User: The site on this bacterial DUF3024 domain-containing protein includes an aromatic residue almost at the end of the chain. What is it, and how does the starting nanobody meet it?

Target: MIDNKDIISMAEVQIRSFVESKRPQDIEVRKKLDFGYSWDGQTALLFEIRPQWNNPAHILHIEFAKIKYIKSSKQWKLYWRRASGKWEAYEPIPSSDNLQELITEISHDGYGCFFG

Starting nanobody: QVQLVESGGGLVRPGGSLRLSCAASGSELFLYPVGWYRQAPGKQRELVARIGLMNYANYADSVKGRFTISRDNAKNAVYLQMNSLKPEDTAVYYCNARDRRGGGADYWGQGTQVTVSS

Predicted structure:
């Protein structure tokens, strides 16, 4: 098993690749709906990018998934965002030592937790 | 603004099939999660089927295996194929597009009546 530094250094590449795969190809569509992420070296937040309904000049980041690395256990934890704005553990698979397994789960969205 | 118009309802015998359509104008429907809801007289409106931004479908237990939701971006429409219909499926069916832009209300159609009767 490789150390935390190596795991973390590869993680952003995996997250960026996933998010890029979900971005609309059409630039005009991207003005209405796009996807992005943030990464602080431990936690990724994945979000939709949309103009605000009543003020389109304001661009909203609507967070829908959180993926957090736990160094002590070398595990990734996956959370989804409730309508209330609260983060809850994603009960079908709340953690994994394989980040790609969690990304695949988000992509399939079998319970409508991430993409509605 | 998105305007939603449902169609395809009608009277059908038990065991029959209907295909409901939800046509959108004013915006692209693929920008929204879309759901079919139904409301029988004297009952609360209930979710029947939903299709998300990435086209994964989710169904109420009472319709799993009988109903199929699908999205056709070229026609700017969402469909509900209803097979093996039962009297308890009788309701007004509504299409909903969920607004995720903050502060905006969801968009609802006016509904289409489905009646399953001998």
């Amino acid at each position: 098993m490789i150390d935390n530094k190596d795991i973390i250094s590869m993680a952003e590449v995996q997250i960026r690749s996933f998010v890029e795969s979900k971005r609309p190809q059409d630039i005009e569509v991207r003005k209405k709906l796009d996807f992005g992420y943030s990464w602080d070296g431990q936690t990724a937040l994945l979000f939709e990018i949309r103009p605000q309904w009543n003020n389109p000049a304001h661009i909203l980041h609507i967070e829908f998934a959180k993926i957090k690395y736990i160094k002590s256990s070398k595990q990734w934890k996956l959370y989804w965002r409730r309508a209330s704005g609260k983060w809850e553990a994603y009960e079908p698979i709340p953690s994994s030592d394989n980040l790609q397994e969690l990304i695949t789960e988000i992509s399939h969205d079998g319970y409508g937790c991430f993409f509605g | 603004q998105v305007q939603l118009v449902e169609s395809g309802g009608g009277l059908v015998r038990p065991g029959g099939s209907l295909r409901l359509s939800c046509a959108a104008s004013g915006s692209e429907l693929f920008l929204y999660p879309v759901g079919w809801y139904r409301q029988a007289p004297g009952k609360q409106r209930e979710l029947v089927a939903r299709i998300g931004l990435m086209n994964y479908a989710n169904y109420a237990d009472s319709v799993k295996g009988r109903f199929t939701i699908s999205r056709d971006n070229a026609k700017n429409a969402v469909y509900l194929q209803m097979n093996s219909l039962k009297p308890e499926d009788t309701a007004v069916y509504y299409c909903n597009a969920r607004d995720r832009r903050g502060g905006g209300a969801d968009y609802w159609g006016q509904g289409t009546q489905v009646t399953v009767s001998s």

Reply: It is the target's Phe115, numbering each chain sequentially rather than by an antibody scheme. The binder's CDR2 lies against it, while CDR1 reaches target Val29, Lys32 and Leu33, and CDR3 meets target Glu48 and Arg50. All structures and outcomes here are a model's predictions, plausible but unconfirmed by measurement.

User: Where does L31D/R101K/G102R land relative to the starting baseline?

Reply: Far below it, with no reliable pose predicted. Binder Leu31 normally rests on target Lys32 and Leu33, and Arg101 on target Arg50 and Trp53. Aspartate may suit that nonpolar contact poorly, but no single edit can be blamed.

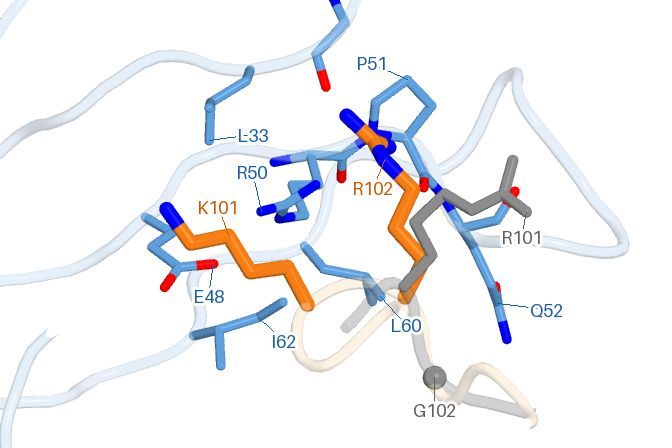
R101K/G102R overlaid on the earlier pose near target Arg50 and Ile62, with old side chains gray, new ones orange and target residues blue. Throughout, dashed lines are the polar contacts of just the one model drawn; the discussion ignores those that don't recur across predictions.

User: Characterise the binding outcome of G52F.

Reply: Predicted binding is severely impaired. Binder Gly52 just grazes target Phe115 and Gly116, and phenylalanine yields no dependable pose, probably because the ring lacks room.

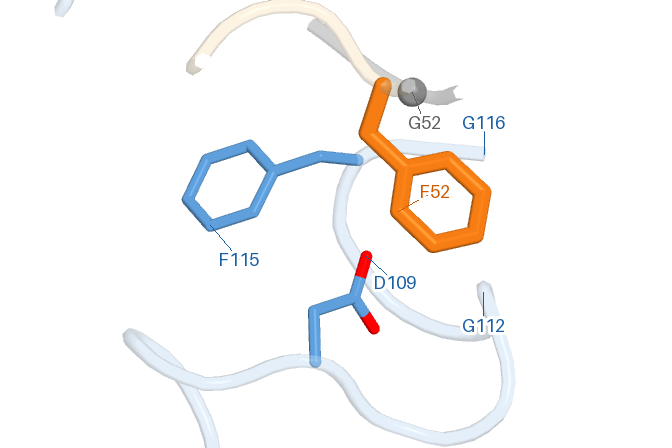
G52F beside target Phe115 and Gly116.

User: Is L53I a weaker or stronger partner?

Reply: Apparently neither, in the model. Isoleucine trades contact with target Glu48 for Phe35 and Phe115 and keeps the backbone hydrogen bond to Phe115. Either aliphatic shape seems acceptable, and leucine stays.

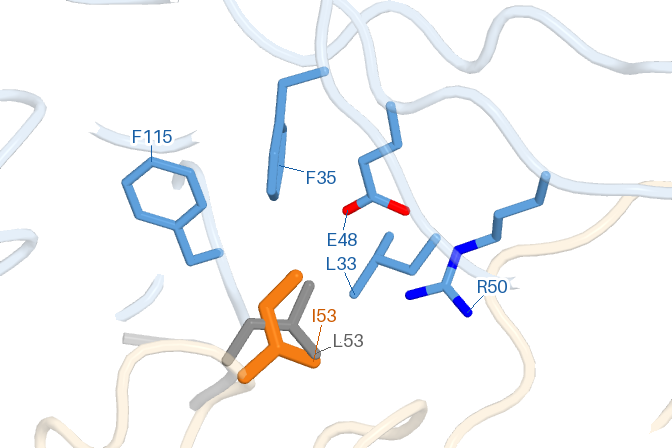
L53I near target Phe35, Glu48 and Phe115.

User: Does G52W/L53Y/Y56L leave binding intact?

Reply: No, it is predicted to weaken, and the pose is uncertain. Two large rings arrive near target Phe115, while binder Tyr56, which lies against target Asp109, loses its own. Crowding is a plausible cause.

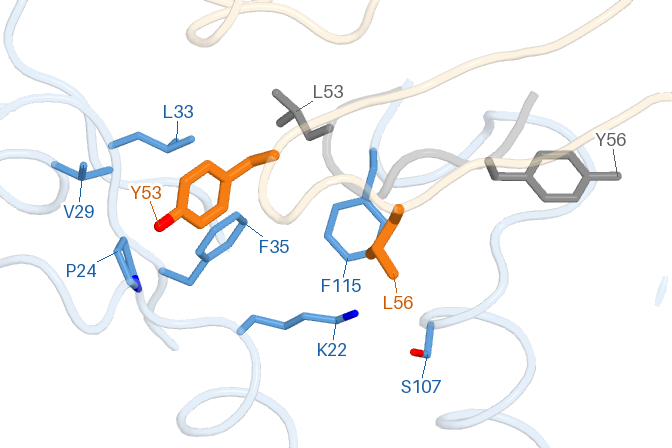
L53Y/Y56L with target Phe35, Ser107 and Phe115.

User: Where does E28R/L31G/G104R land?

Reply: Far below the baseline, with no settled pose computed. Arginine replaces binder Glu28's salt bridge partner for target Lys32 with a like charge, and glycine removes Leu31's side chain. Either could matter.

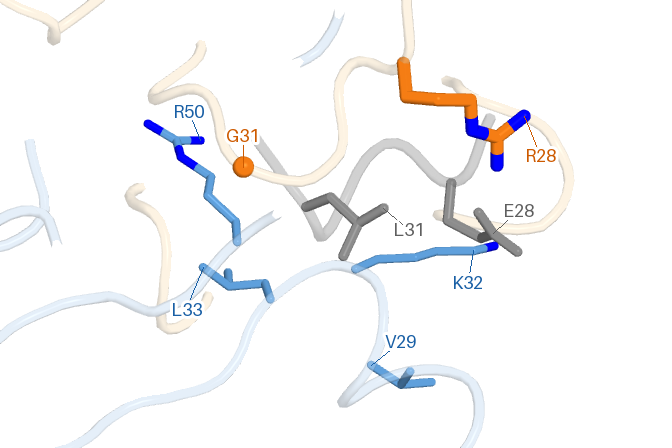
L31G/E28R near target Lys32 and Leu33.

User: Characterise the outcome of M54F.

Reply: Predicted binding is greatly improved, making this the baseline. Methionine touches target Lys22, Phe35 and Phe115; phenylalanine keeps those and adds Phe18, Phe64 and Ser107. A broad, rigid ring seems to fill this aromatic pocket better than a slender chain.

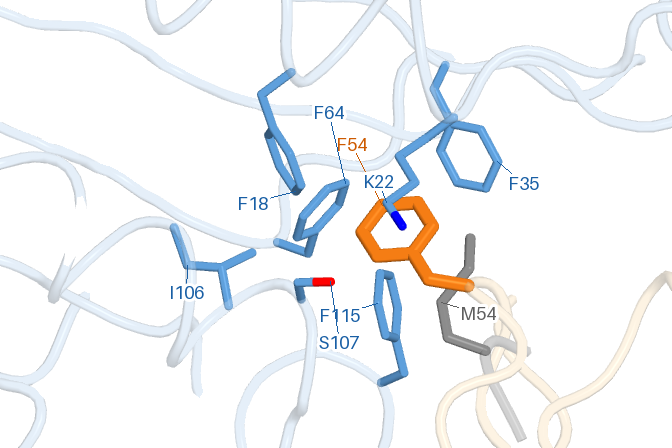
M54F among target Phe18, Phe35, Phe64 and Phe115.

User: Is F54V/R98E weaker or stronger?

Reply: Much weaker, the model suggests, and the pose shifts. Valine reaches only Phe115 in the target's pocket, and glutamate loses binder Arg98's contact with target Gly116. That residue ends the chain shown, so its carboxylate may also repel glutamate.

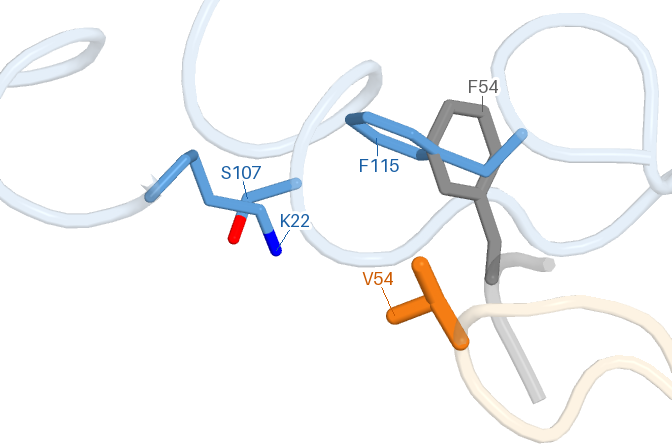
F54V near target Lys22 and Phe115, with the old binder overlaid on the new pose.

User: Does L31D/Y56H/R98Y leave binding intact?

Reply: No, the predicted loss is large. The edits alter side chains resting on target Lys32, His108 and Gly116, respectively. Without a trustworthy pose, the contacts cannot say which matters.

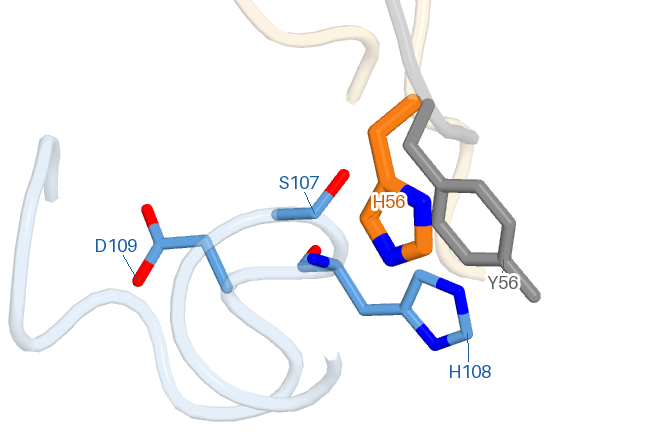
Y56H overlaid on the earlier pose beside target His108.

User: Where does L31Y/R98K/R100W land?

Reply: Far below the baseline, with no clear pose predicted. Binder Arg100 forms a salt bridge with target Glu48 and a hydrogen bond to Phe114's backbone. Tryptophan brings bulk without charge, though the other edits may contribute.

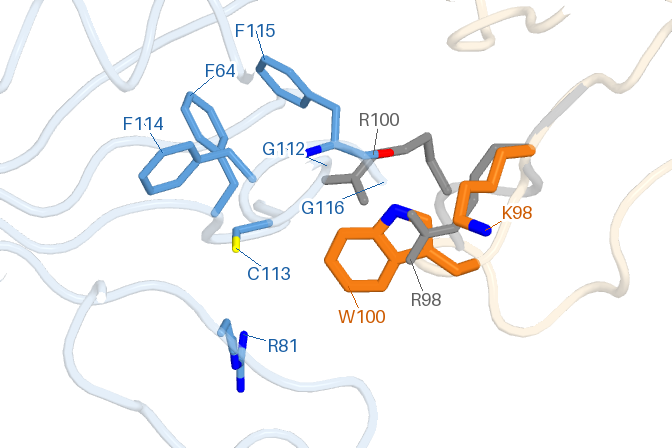
R100W/R98K overlaid on the earlier pose near target Phe114 and Gly116.

User: Characterise the outcome of F30L/L53M/R98Q.

Reply: Computed binding is badly impaired. Binder Phe30 covers target Val29, Lys32 and Leu33, whereas leucine only brushes two of them. Methionine keeps target Phe115 but loses Phe35 and Glu48, and glutamine leaves Gly116. The losses probably add up.

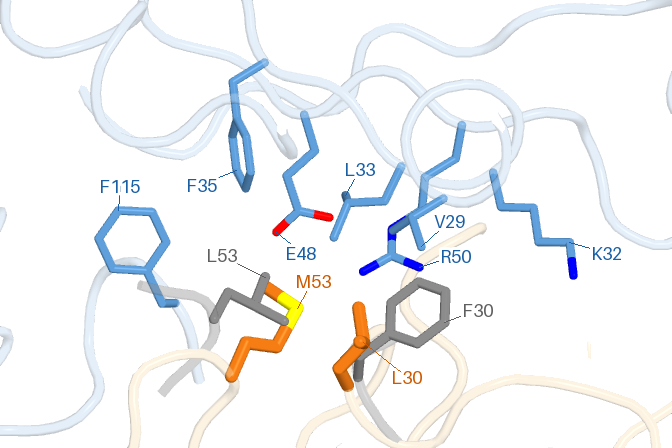
L53M/F30L with target Val29, Leu33 and Phe115.

User: Is P33T/G52D weaker or stronger?

Reply: Stronger, by prediction, and both edits carry forward. Binder Pro33 merely leans on target Phe115, while threonine hydrogen-bonds to its backbone. Binder Asp52 adds contact with that residue, despite the like charge of target Asp109 nearby. The new bond may outweigh the repulsion, but neither edit is tested alone.

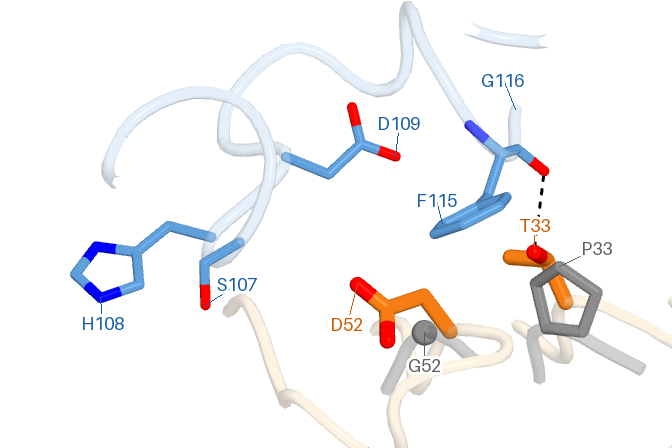
G52D/P33T near target Asp109 and Phe115.

User: Does R100I leave binding intact?

Reply: No, modelled binding falls sharply. Isoleucine touches target Phe115 and Gly116 but loses arginine's salt bridge to Glu48 and its hydrogen bonds to the Glu63 and Phe114 backbones. This spot seems to need a long hydrogen-bond donor.

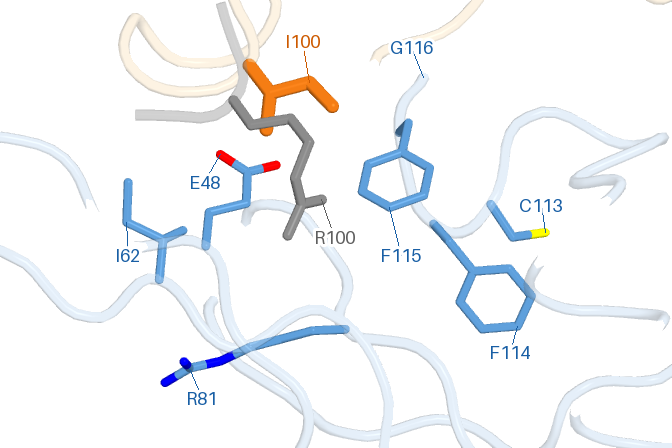
R100I near target Glu48, Phe114 and Phe115.

User: Where does L31V land?

Reply: Far below the baseline in the prediction. Valine keeps the backbone hydrogen bond to target Arg50 but no longer reaches Lys32, so leucine's length probably matters. Binder Arg100 also loses its bonds to target Glu48 and Glu63, a distant effect the contacts don't explain.

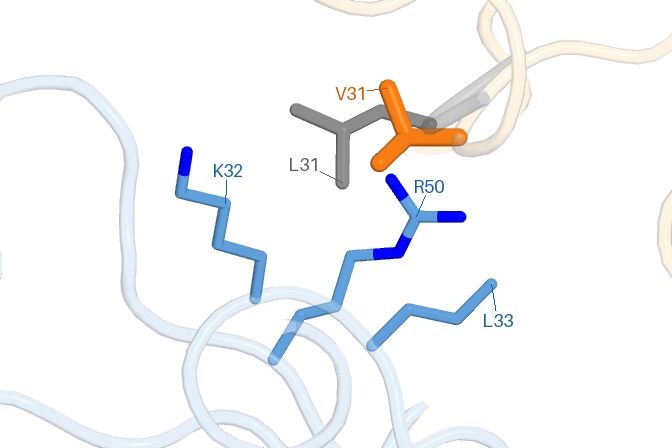
L31V beside target Lys32 and Arg50.

User: Characterise the outcome of R100K/R101H/G102D.

Reply: Predicted binding improves, and all three edits join the baseline. Binder Lys100 gives up the salt bridge with target Glu48 but hydrogen-bonds to the backbones of Arg81, Cys113 and Phe114, whose carbonyls would suit its ammonium group. Binder His101 now bonds to Glu48 and removes a positive charge near target Arg50. Binder Asp102, like the glycine, makes no lasting contact. The credit cannot be divided.

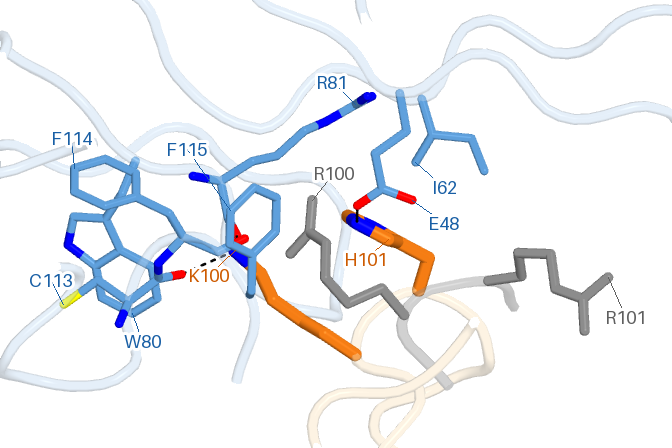
R100K/R101H with target Glu48, Arg81, Cys113 and Phe114.

User: Is R50K/L53Q/G104S weaker or stronger?

Reply: Weaker, the model indicates. Binder Arg50 bonds to the backbones of target Asp109 and Gly110, while lysine bonds to Gly116 instead. Glutamine keeps target Leu33 but loses Phe35, Glu48 and Phe115, perhaps being too polar for the rings. Binder Ser104 makes no stable contact.

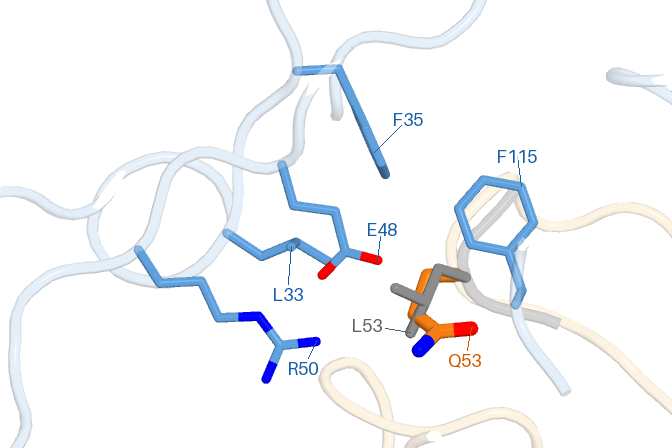
L53Q near target Leu33, Phe35 and Phe115.

User: Does E28N/D52L/F54E leave binding intact?

Reply: No, it is predicted to suffer heavily, with no credible pose. Asparagine removes the charge that pairs with target Lys32, leucine adds bulk beside Phe115, and glutamate would put a charge in the aromatic pocket, which is usually costly.

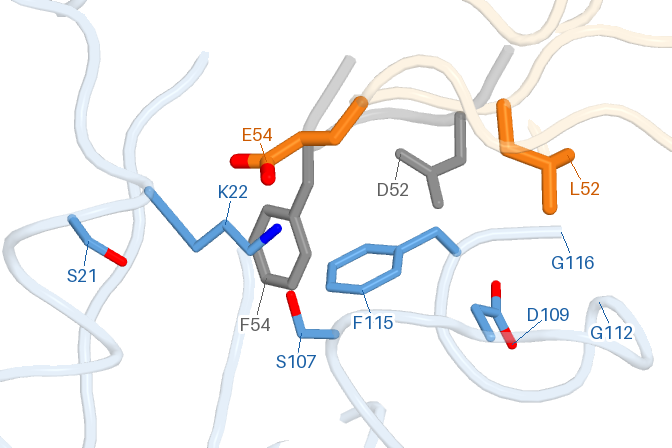
F54E/D52L near target Lys22, Asp109 and Phe115.

User: Where does R50F/F54I/R98E land?

Reply: Far below the baseline, as computed. Binder Phe50 cannot make arginine's hydrogen bonds, isoleucine misses target Phe18, Phe64 and Ser107, and glutamate hardly reaches Gly116. Polar anchoring and pocket filling seem to suffer together.

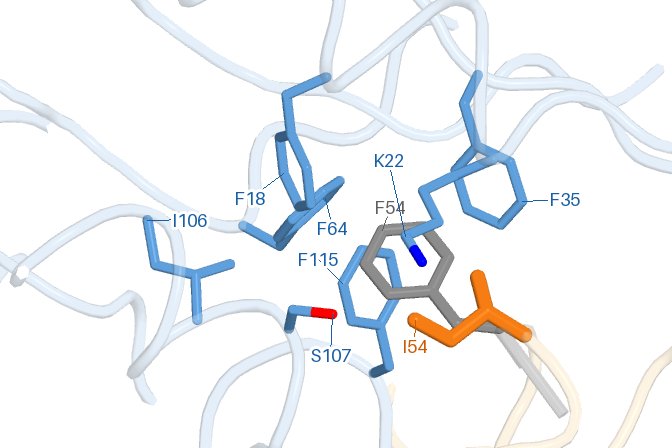
F54I among target Phe18, Phe35, Phe64 and Phe115.

User: Characterise the outcome of F30L/F54L/Y56T.

Reply: Predicted binding is impaired. Binder Leu30 loses target Val29, and Leu54 loses target Phe18, Phe64 and Ser107. Threonine keeps target His108 and adds a hydrogen bond to Ser107's backbone, apparently too little to compensate.

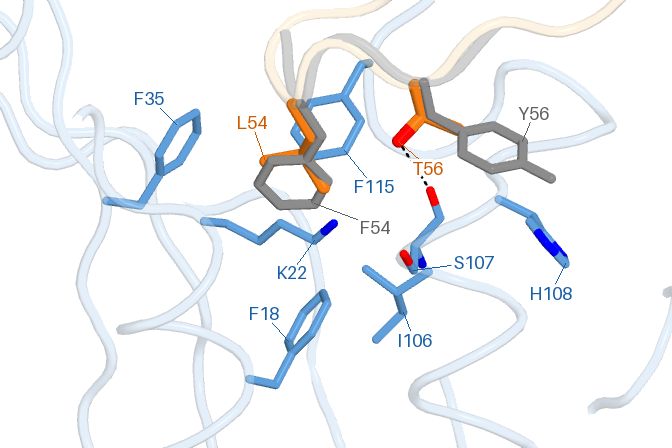
F54L/Y56T with target Phe35, Ser107 and His108.

User: Which design comes out best overall?

Reply: The one carrying P33T/G52D/M54F/R100K/R101H/G102D. It is predicted to bind far better than the starting nanobody, with a confidently modelled interface.

Final nanobody: QVQLVESGGGLVRPGGSLRLSCAASGSELFLYTVGWYRQAPGKQRELVARIDLFNYANYADSVKGRFTISRDNAKNAVYLQMNSLKPEDTAVYYCNARDKHDGGADYWGQGTQVTVSS

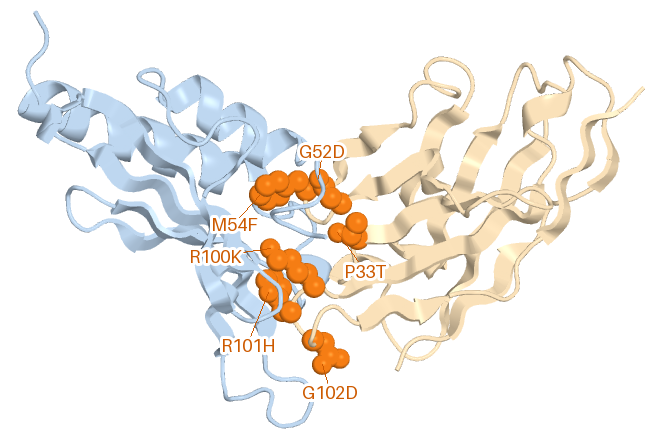
The final complex, with the target pale blue, the binder pale orange and side chains that differ from the start as orange spheres.

User: What does this target want from a binder?

Reply: The predictions most clearly favor phenylalanine at binder position 54, filling the pocket lined by target Phe18, Phe35, Phe64 and Phe115. They also favor a long, positive donor at 100 for the target's backbone carbonyls, leucine at 31 against target Lys32, and leucine or isoleucine at 53.

Evidence from combined edits is less direct. It supports binder Thr33 and Arg50 bonding to the backbone of the target's final loop, Asp52 beside them, and His101 bonding to target Glu48. It also supports keeping binder Glu28, Phe30 and Arg98.

The predictions disfavor bulky hydrophobic residues at binder position 52, smaller or charged ones at 54, a shorter side chain at 31, and a nonpolar one at 100.